# A two-helix minibinder for an actinomycete DUF317 protein

The target was a DUF317 domain-containing protein from Actinomycetes.

Target sequence: MALVRKGSRRTVVDGVAYRWRLRGRPTYFQGLAWSPCTFAVEHADTPGATLVVTTDQPHPSNWLDLEAEPVLPSRVAAAVRLALREGWTPTEPGPTFHLNQSAGFTPSS

Starting binder: MSKFEIVLKMYRRVSKIHRILLYYFEKVRSLIENKGAYELTNVYYEIGRILMFLYDIIEELQLIAFDLEEEELEAASQ

Predicted structure:
């Protein structure tokens, strides 16, 4: 699914331009469970498969009174580099590539 | 104090207000669902709307903080 342009930002990682945005706007009326902060990335010019990153930091709407920090350029860059190493092909059409970094805050099965 | 530091301070303050209000939102929900306090339903929905506005502000502050740090990194590389 292509990245929604409103609220997105362009960033350059190793000479390649990407576009990213936060995901998971909360719906408070359906009940709240803590979830990790999640963002999406795609190639800025020739977007293919979307990268979805589930971070290891709490969502700002968490109910555990955990302080959340904003997503900054270094975190987006690190996630892009890791996804590329793991086989993400940002300019080729395909299914969403999932990078899950949320070891301590994701509900386990 | 730099613009980035001001924005980060605001982000943390609004996020704390949001977490406090979320706590009371859940308490009001419990009173409605578990104690039958249905007269609180309108208050519950209004608090929920405030939480949504606060989240939008948090997201805007997040984007501003991102832009400011990106600008600093670009300036440092020149």
């Amino acid at each position: 699914m292509a990245l929604v342009r409103k609220g997105s930002r362009r960033t350059v990682v190793d000479g390649v331009a990407y576009r990213w945005r936060l995901r998971g706007r909360p719906t408070y009326f359906q009940g709240l469970a803590w979830s990790p902060c999640t963002f999406a990335v795609e190639h800025a010019d020739t977007p293919g498969a979307t990268l979805v990153v589930t971070t290891d930091q709490p969502h700002p709407s968490n109910w555990l009174d955990l302080e959340a920090e904003p997503v900054l350029p270094s975190r987006v860059a690190a996630a892009v580099r890791l996804a590329l190493r793991e086989g993400w092909t940002p300019t080729e059409p395909g299914p969403t590539f999932h990078l899950n970094q949320s070891a301590g805050f994701t509900p386990s099965s | 104090m730099s613009k980035f530091e001001i924005v980060l301070k605001m982000y943390r303050r609004v996020s704390k207000i949001h977490r406090i209000l979320l706590y009371y939102f859940e308490k009001v929900r419990s009173l409605i669902e578990n104690k039958g306090a249905y007269e609180l339903t309108n208050v519950y929905y209004e608090i929920g709307r405030i939480l949504m506005f606060l989240y939008d502000i948090i997201e805007e502050l997040q984007l501003i903080a991102f832009d400011l740090e990106e600008e600093e990194l670009e300036a440092a590389s020149q």

All structures and outcomes here were computed rather than measured in an assay.

## Along the target's W63–P73 segment

Upon R19K in helix 1 and Q62E in helix 2, the complex was predicted to form less readily. Binder R19 had paired with target D65 and lain against L66, while Q62 had met target L22, P70 and V71, hydrogen-bonding to the V71 backbone. The variant had no reliable pose. Lysine has shorter reach and glutamate lacks the amide donor, so either replacement could have been responsible.

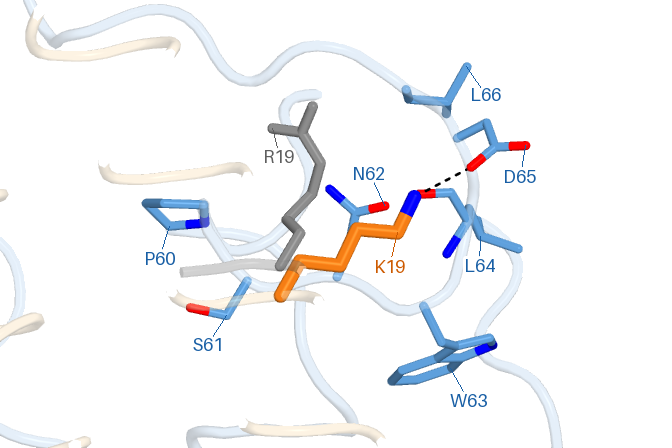
R19K beside target W63, D65 and L66, with the old side chain gray, the new one orange and target residues blue. These views use one predicted model apiece and draw its polar contacts as dashes; the text counts only contacts that most of the models share.

Should the binder carry R12A in helix 1, its affinity was expected to hold steady. Alanine gave up a salt bridge to target E69 and made no lasting contact, suggesting that this ion pair contributed little. The starting design remained the incumbent, the best so far.

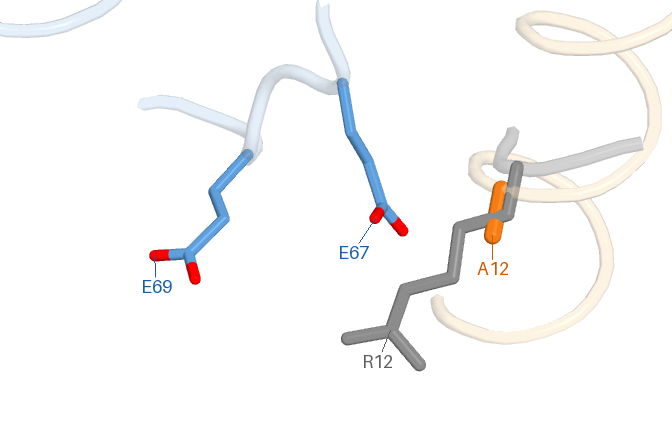
R12A with target E67 and E69.

With A65L installed in helix 2, the binder was modelled as equivalent to the incumbent. Alanine had only grazed target P70 and L72. Leucine rested against P70, but binder Y11 lost its contact with target E69. The extra bulk brought no net benefit and was not kept.

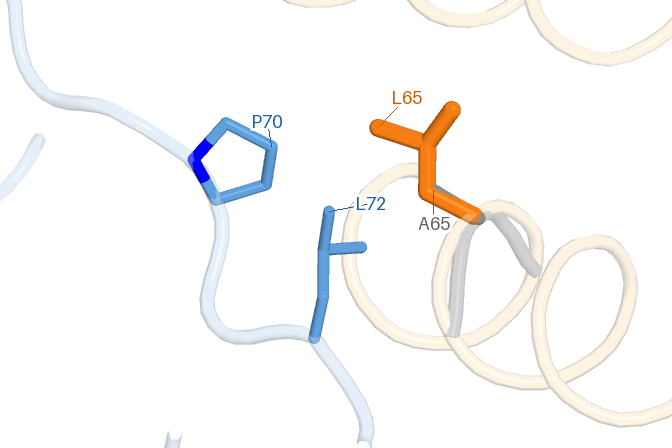
A65L with target P70 and L72.

Following S15V in helix 1, the complex was predicted to be more stable. Serine had made no lasting contact, whereas valine nestled against target A68, as did binder Y11. Binder R19 traded its salt bridge with target D65 for packing and a backbone hydrogen bond at W63, and binder H18 left target S61. A small nonpolar group probably suited the alanine opposite, and this variant became the incumbent.

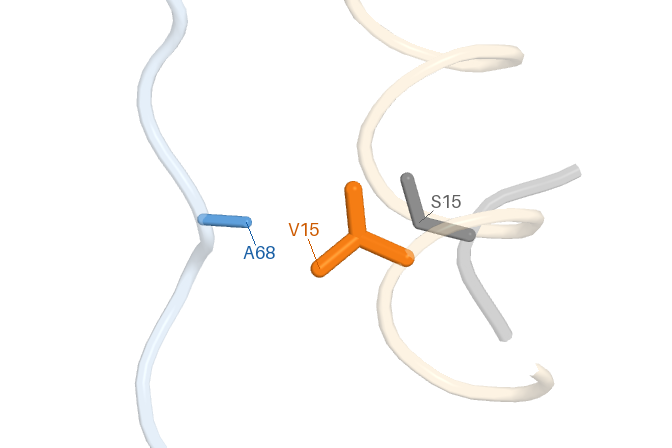
S15V with target A68.

After E69R in helix 2, the binder was predicted to hold the target more tightly than the incumbent did. Glutamate had touched target L72 and P73, but arginine touched only P73, and binder M52 lost contact with target F29. These contacts did not explain the gain. E69R was carried forward alongside S15V.

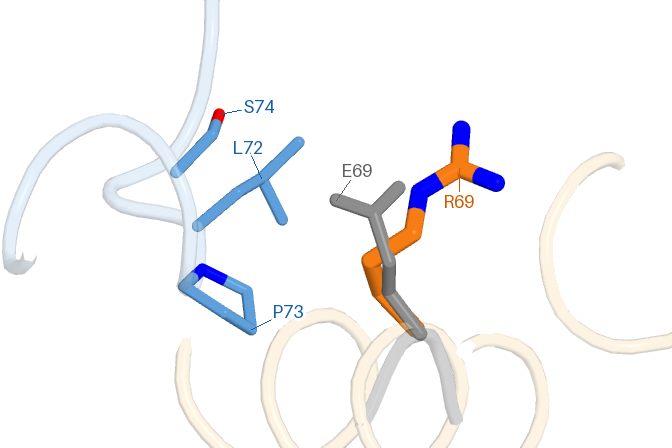
E69R with target L72, P73 and S74.

## The aromatic contacts

The next trial, H18V in helix 1 with L51D in helix 2, was a large predicted regression. Both original residues had packed against target Y28 and hydrogen-bonded to it, L51 through a backbone bond. No dependable pose remained. Valine cannot supply histidine's hydrogen bond, and aspartate puts charge where a hydrocarbon had met the ring, but their effects could not be separated.

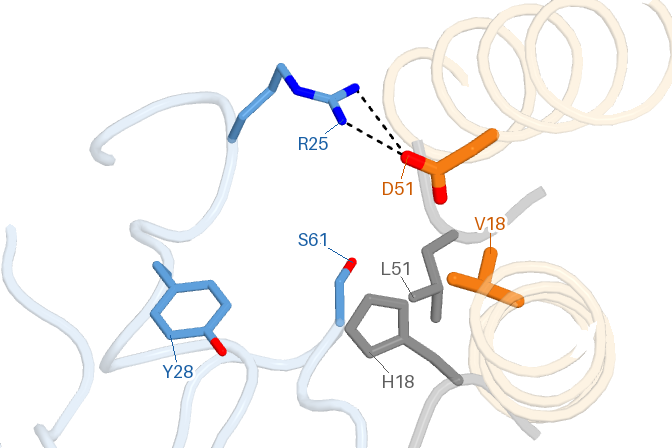
H18V and L51D with target R25, Y28 and S61.

Upon Y45W in helix 2, the complex was computed to form about as readily. Tryptophan lay against target F29 just as tyrosine had, and binder M52 regained its contact there. Either aromatic ring apparently served, and tyrosine stayed.

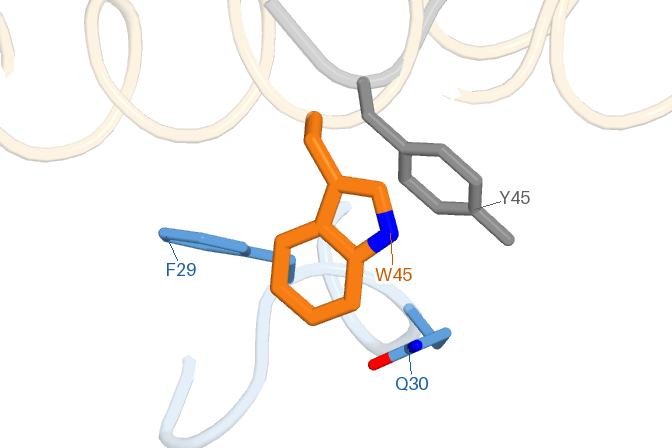
Y45W with target F29 and Q30.

Should the binder carry F66T in helix 2, its affinity was expected to fall steeply. Phenylalanine had occupied a site formed by target R9, T11, W20, L72, P73 and V76, and with threonine the binder could not be placed reliably. A short polar side chain presumably could not fill this largely nonpolar hollow between the target's strands and helix.

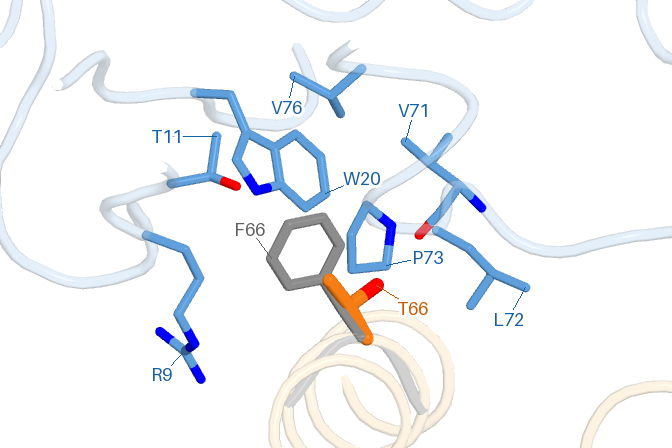
F66T laid onto the earlier design's pose, with target T11, W20, L72, P73 and V76.

With F25T installed in helix 1, the binder was modelled as equivalent. Phenylalanine had covered target Y28 and F29, whereas threonine met target L32, joined by binder Y44. Binder R12 lost a hydrogen bond to the target A68 backbone, and binder L22 left target A33. The ring seemed dispensable, perhaps because the new packing compensated, but the incumbent stood.

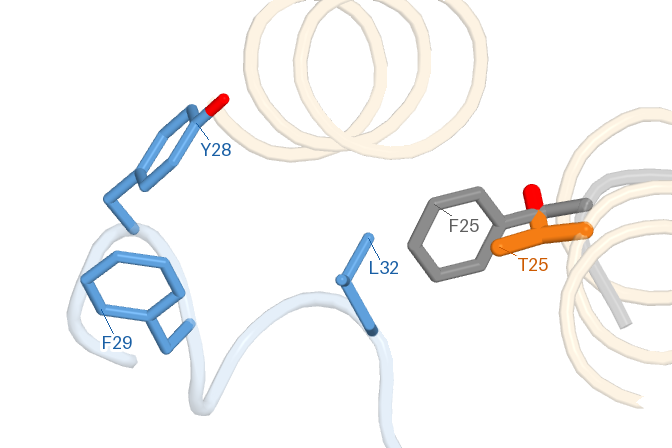
F25T with target Y28, F29 and L32.

Following K16I and H18Q in helix 1 and E70L in helix 2, the complex was predicted to be far less stable. Binder K16 had merely brushed target L64, but H18 had hydrogen-bonded to target Y28, and E70 to target T11 while touching P73. No credible pose emerged. Disturbing those hydrogen bonds was a plausible cause, though no replacement was tested alone.

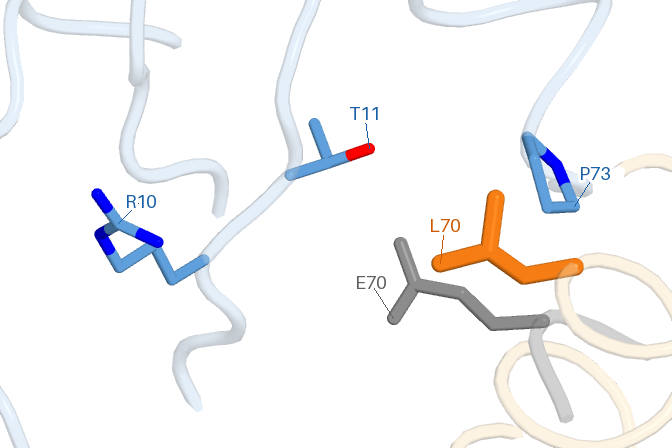
E70L with target R10, T11 and P73.

After F25E, the binder was predicted to hold the target far more loosely than the incumbent did. The packing against target Y28 and F29 gave way to an uncertain pose. Since threonine had been tolerated at this helix 1 position, losing the ring was an insufficient explanation. More likely, a carboxylate was costly to shield from water beside these aromatic residues.

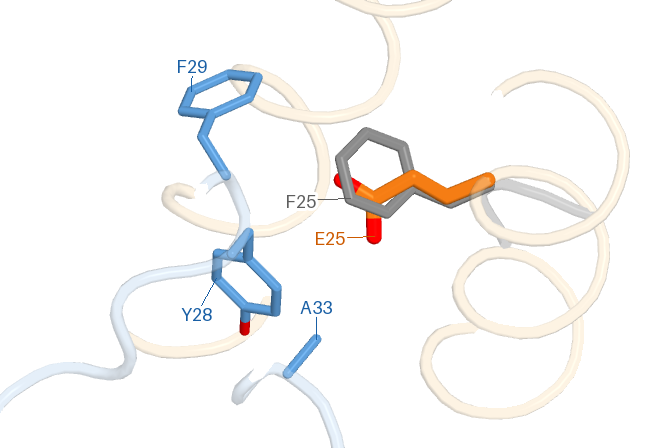
F25E laid onto the earlier design's pose, with target Y28, F29 and A33.

## Around target R9, R25 and W34

The trial of D67M with E70L, both in helix 2, was a large predicted regression. Binder D67 had formed a salt bridge with target R9, and E70 a hydrogen bond with target T11. Neither nonpolar replacement could supply those interactions, and no reliable pose was found. This polar strand surface probably needed polar partners, although E70L again had not been isolated.

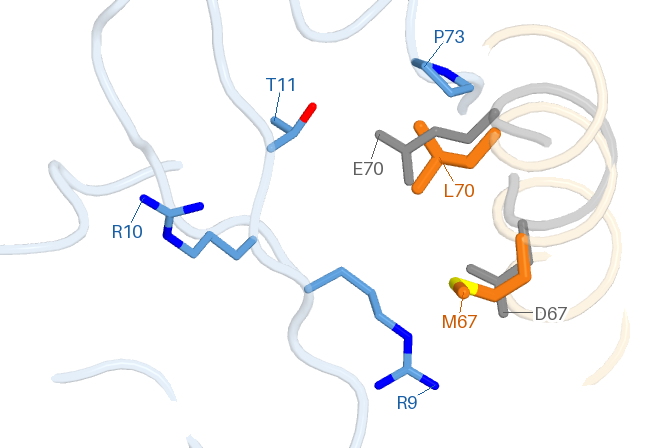
D67M and E70L with target R9, R10, T11 and P73.

Upon M52K in helix 2, the complex was predicted to form far less readily. Methionine had lain against target R25 and Y28, while the lysine variant had no settled pose. Placing a positive charge beside the target's arginine may have caused repulsion.

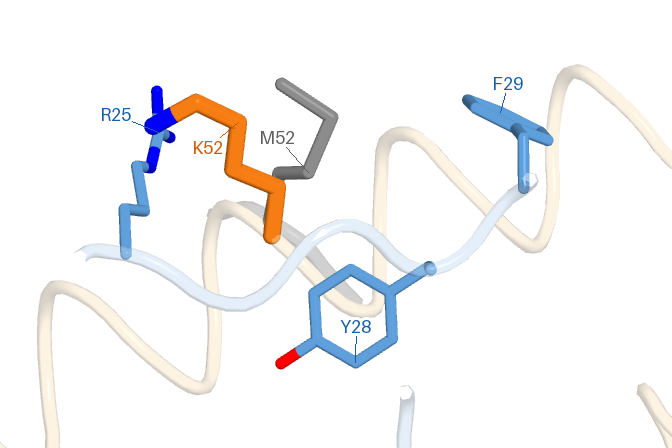
M52K laid onto the earlier design's pose, with target R25, Y28 and F29.

Should the binder carry E26V in helix 1, its affinity was expected to hold steady. Glutamate had only skimmed target W34 and H59, and valine made no lasting contact, though binder R29 regained a hydrogen bond to the target Y28 backbone. The position appeared peripheral, and the replacement was not kept.

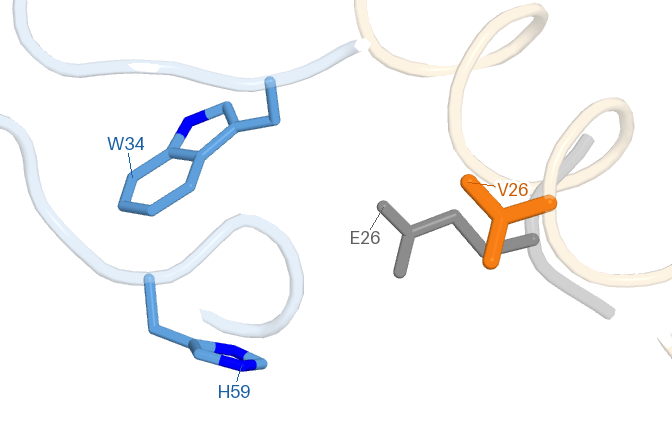
E26V with target W34 and H59.

With L22I installed in helix 1, the binder was modelled as equivalent. Leucine had touched target Y28, A33 and P60, whereas isoleucine leaned on target W34. These loops seemed to accommodate either nonpolar shape, and leucine stayed.

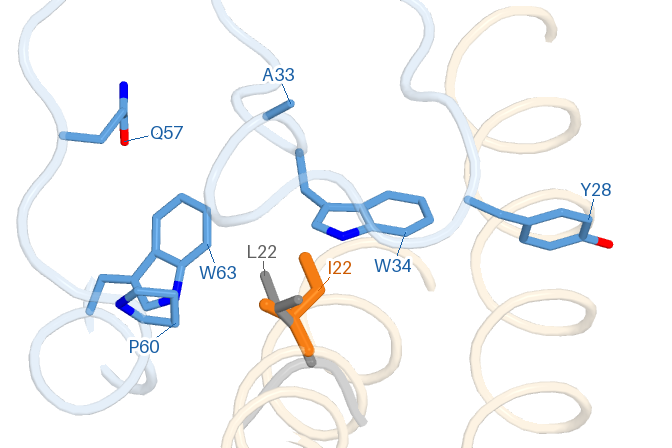
L22I with target Y28, A33, W34 and P60.

Following D56P in helix 2, the complex was predicted to be much less stable. Aspartate had formed a salt bridge with target R25, and the proline variant lacked a trustworthy pose. Proline both removes the charge and tends to break helices, so the loss could not be assigned to the salt bridge alone.

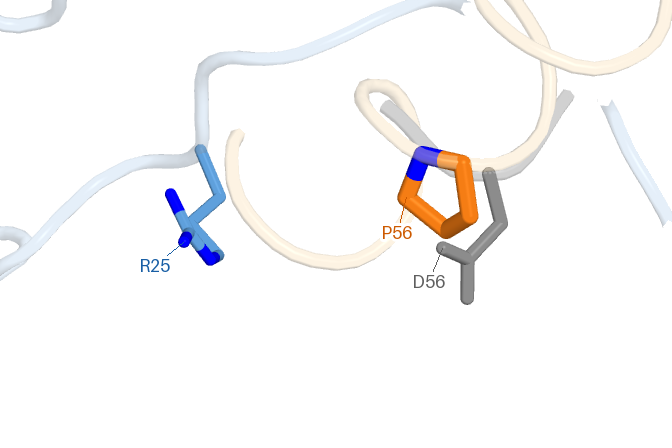
D56P with target R25.

## The polar positions of helix 2

After Q62N and E70Q, the binder was predicted to hold the target more tightly than the incumbent did. The shorter N62 gave up target W20 but kept L22, P70 and the hydrogen bond to the V71 backbone. Binder Q70 left target P73, retained the bond to T11 and added one to the R10 backbone, while binder Y55 gained one to the target R23 backbone. Amides can donate hydrogen bonds to backbone carbonyls, which may have helped, but neither replacement could be credited alone. Both were carried forward.

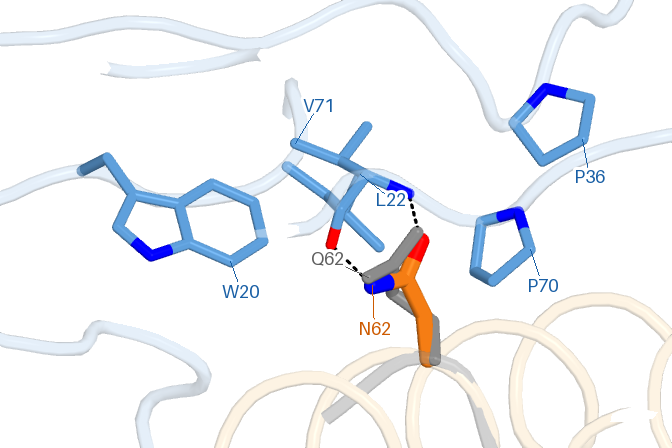
Q62N with target W20, L22, P70 and V71.

The trial of R49N, M52E and E74R was a predicted improvement on the incumbent. Binder N49 just reached target F29, where arginine had made no lasting contact, and position 74 made none before or after. Binder E52 kept methionine's contact with target Y28 but not R25, and binder Y55 lost its new hydrogen bond. The contacts offered little explanation. Less positive charge near target R25 would fit both this result and M52K, but E52 formed no salt bridge and was not tested alone. All three replacements were kept.

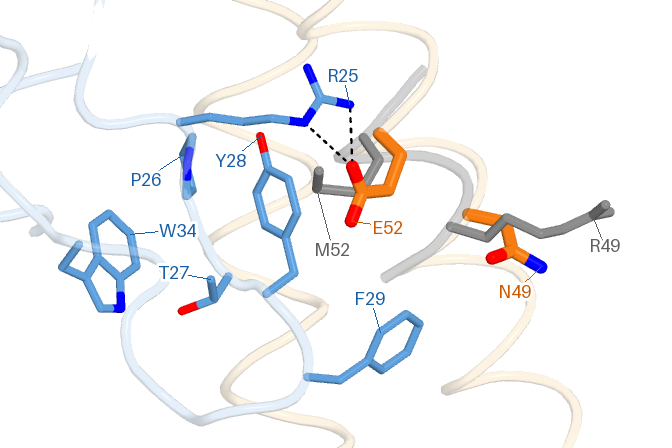
M52E and R49N with target R25, Y28 and F29.

## The interface as a whole

The best design carried S15V, R49N, M52E, Q62N, E69R, E70Q and E74R. It was predicted to bind far better than the start, with a confidently modelled interface.

Final binder: MSKFEIVLKMYRRVVKIHRILLYYFEKVRSLIENKGAYELTNVYYEIGNILEFLYDIIEELNLIAFDLRQEELRAASQ

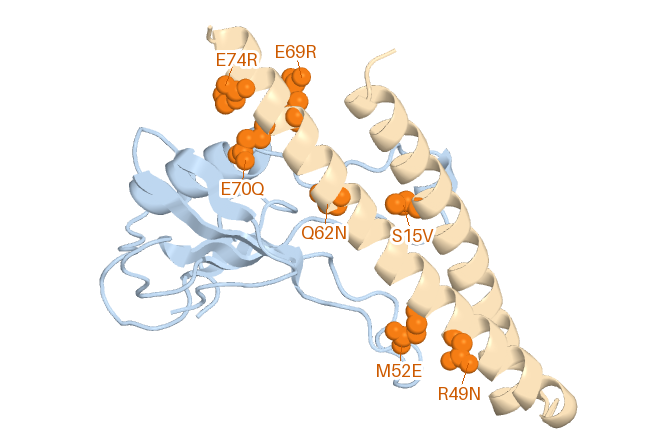
The whole final complex, with the target pale blue, the binder pale orange and side chains that differ from the start as orange spheres.

The predictions favored a large nonpolar side chain at binder position 66, phenylalanine here, against target W20, L72 and P73, and a small one at 15 against target A68. Around target Y28 and F29, they favored keeping binder H18 and L51, though these were only changed in combination. Positions 22, 25 and 45 allowed some latitude: leucine or isoleucine, phenylalanine or threonine, and tyrosine or tryptophan, respectively.

Among polar contacts, the predictions favored aspartates at binder 56 and 67 opposite target R25 and R9, and amides at 62 and 70 reaching the target backbone, although none of these interactions was cleanly isolated. Arginine was preferred to glutamate at 69 for unclear reasons, while the replacements at 12, 26 and 65 mattered little. The predictions argued against glutamate at 25, lysine at 52, proline at 56, threonine at 66 and, less certainly, nonpolar residues facing target R9 and T11 from 67 and 70.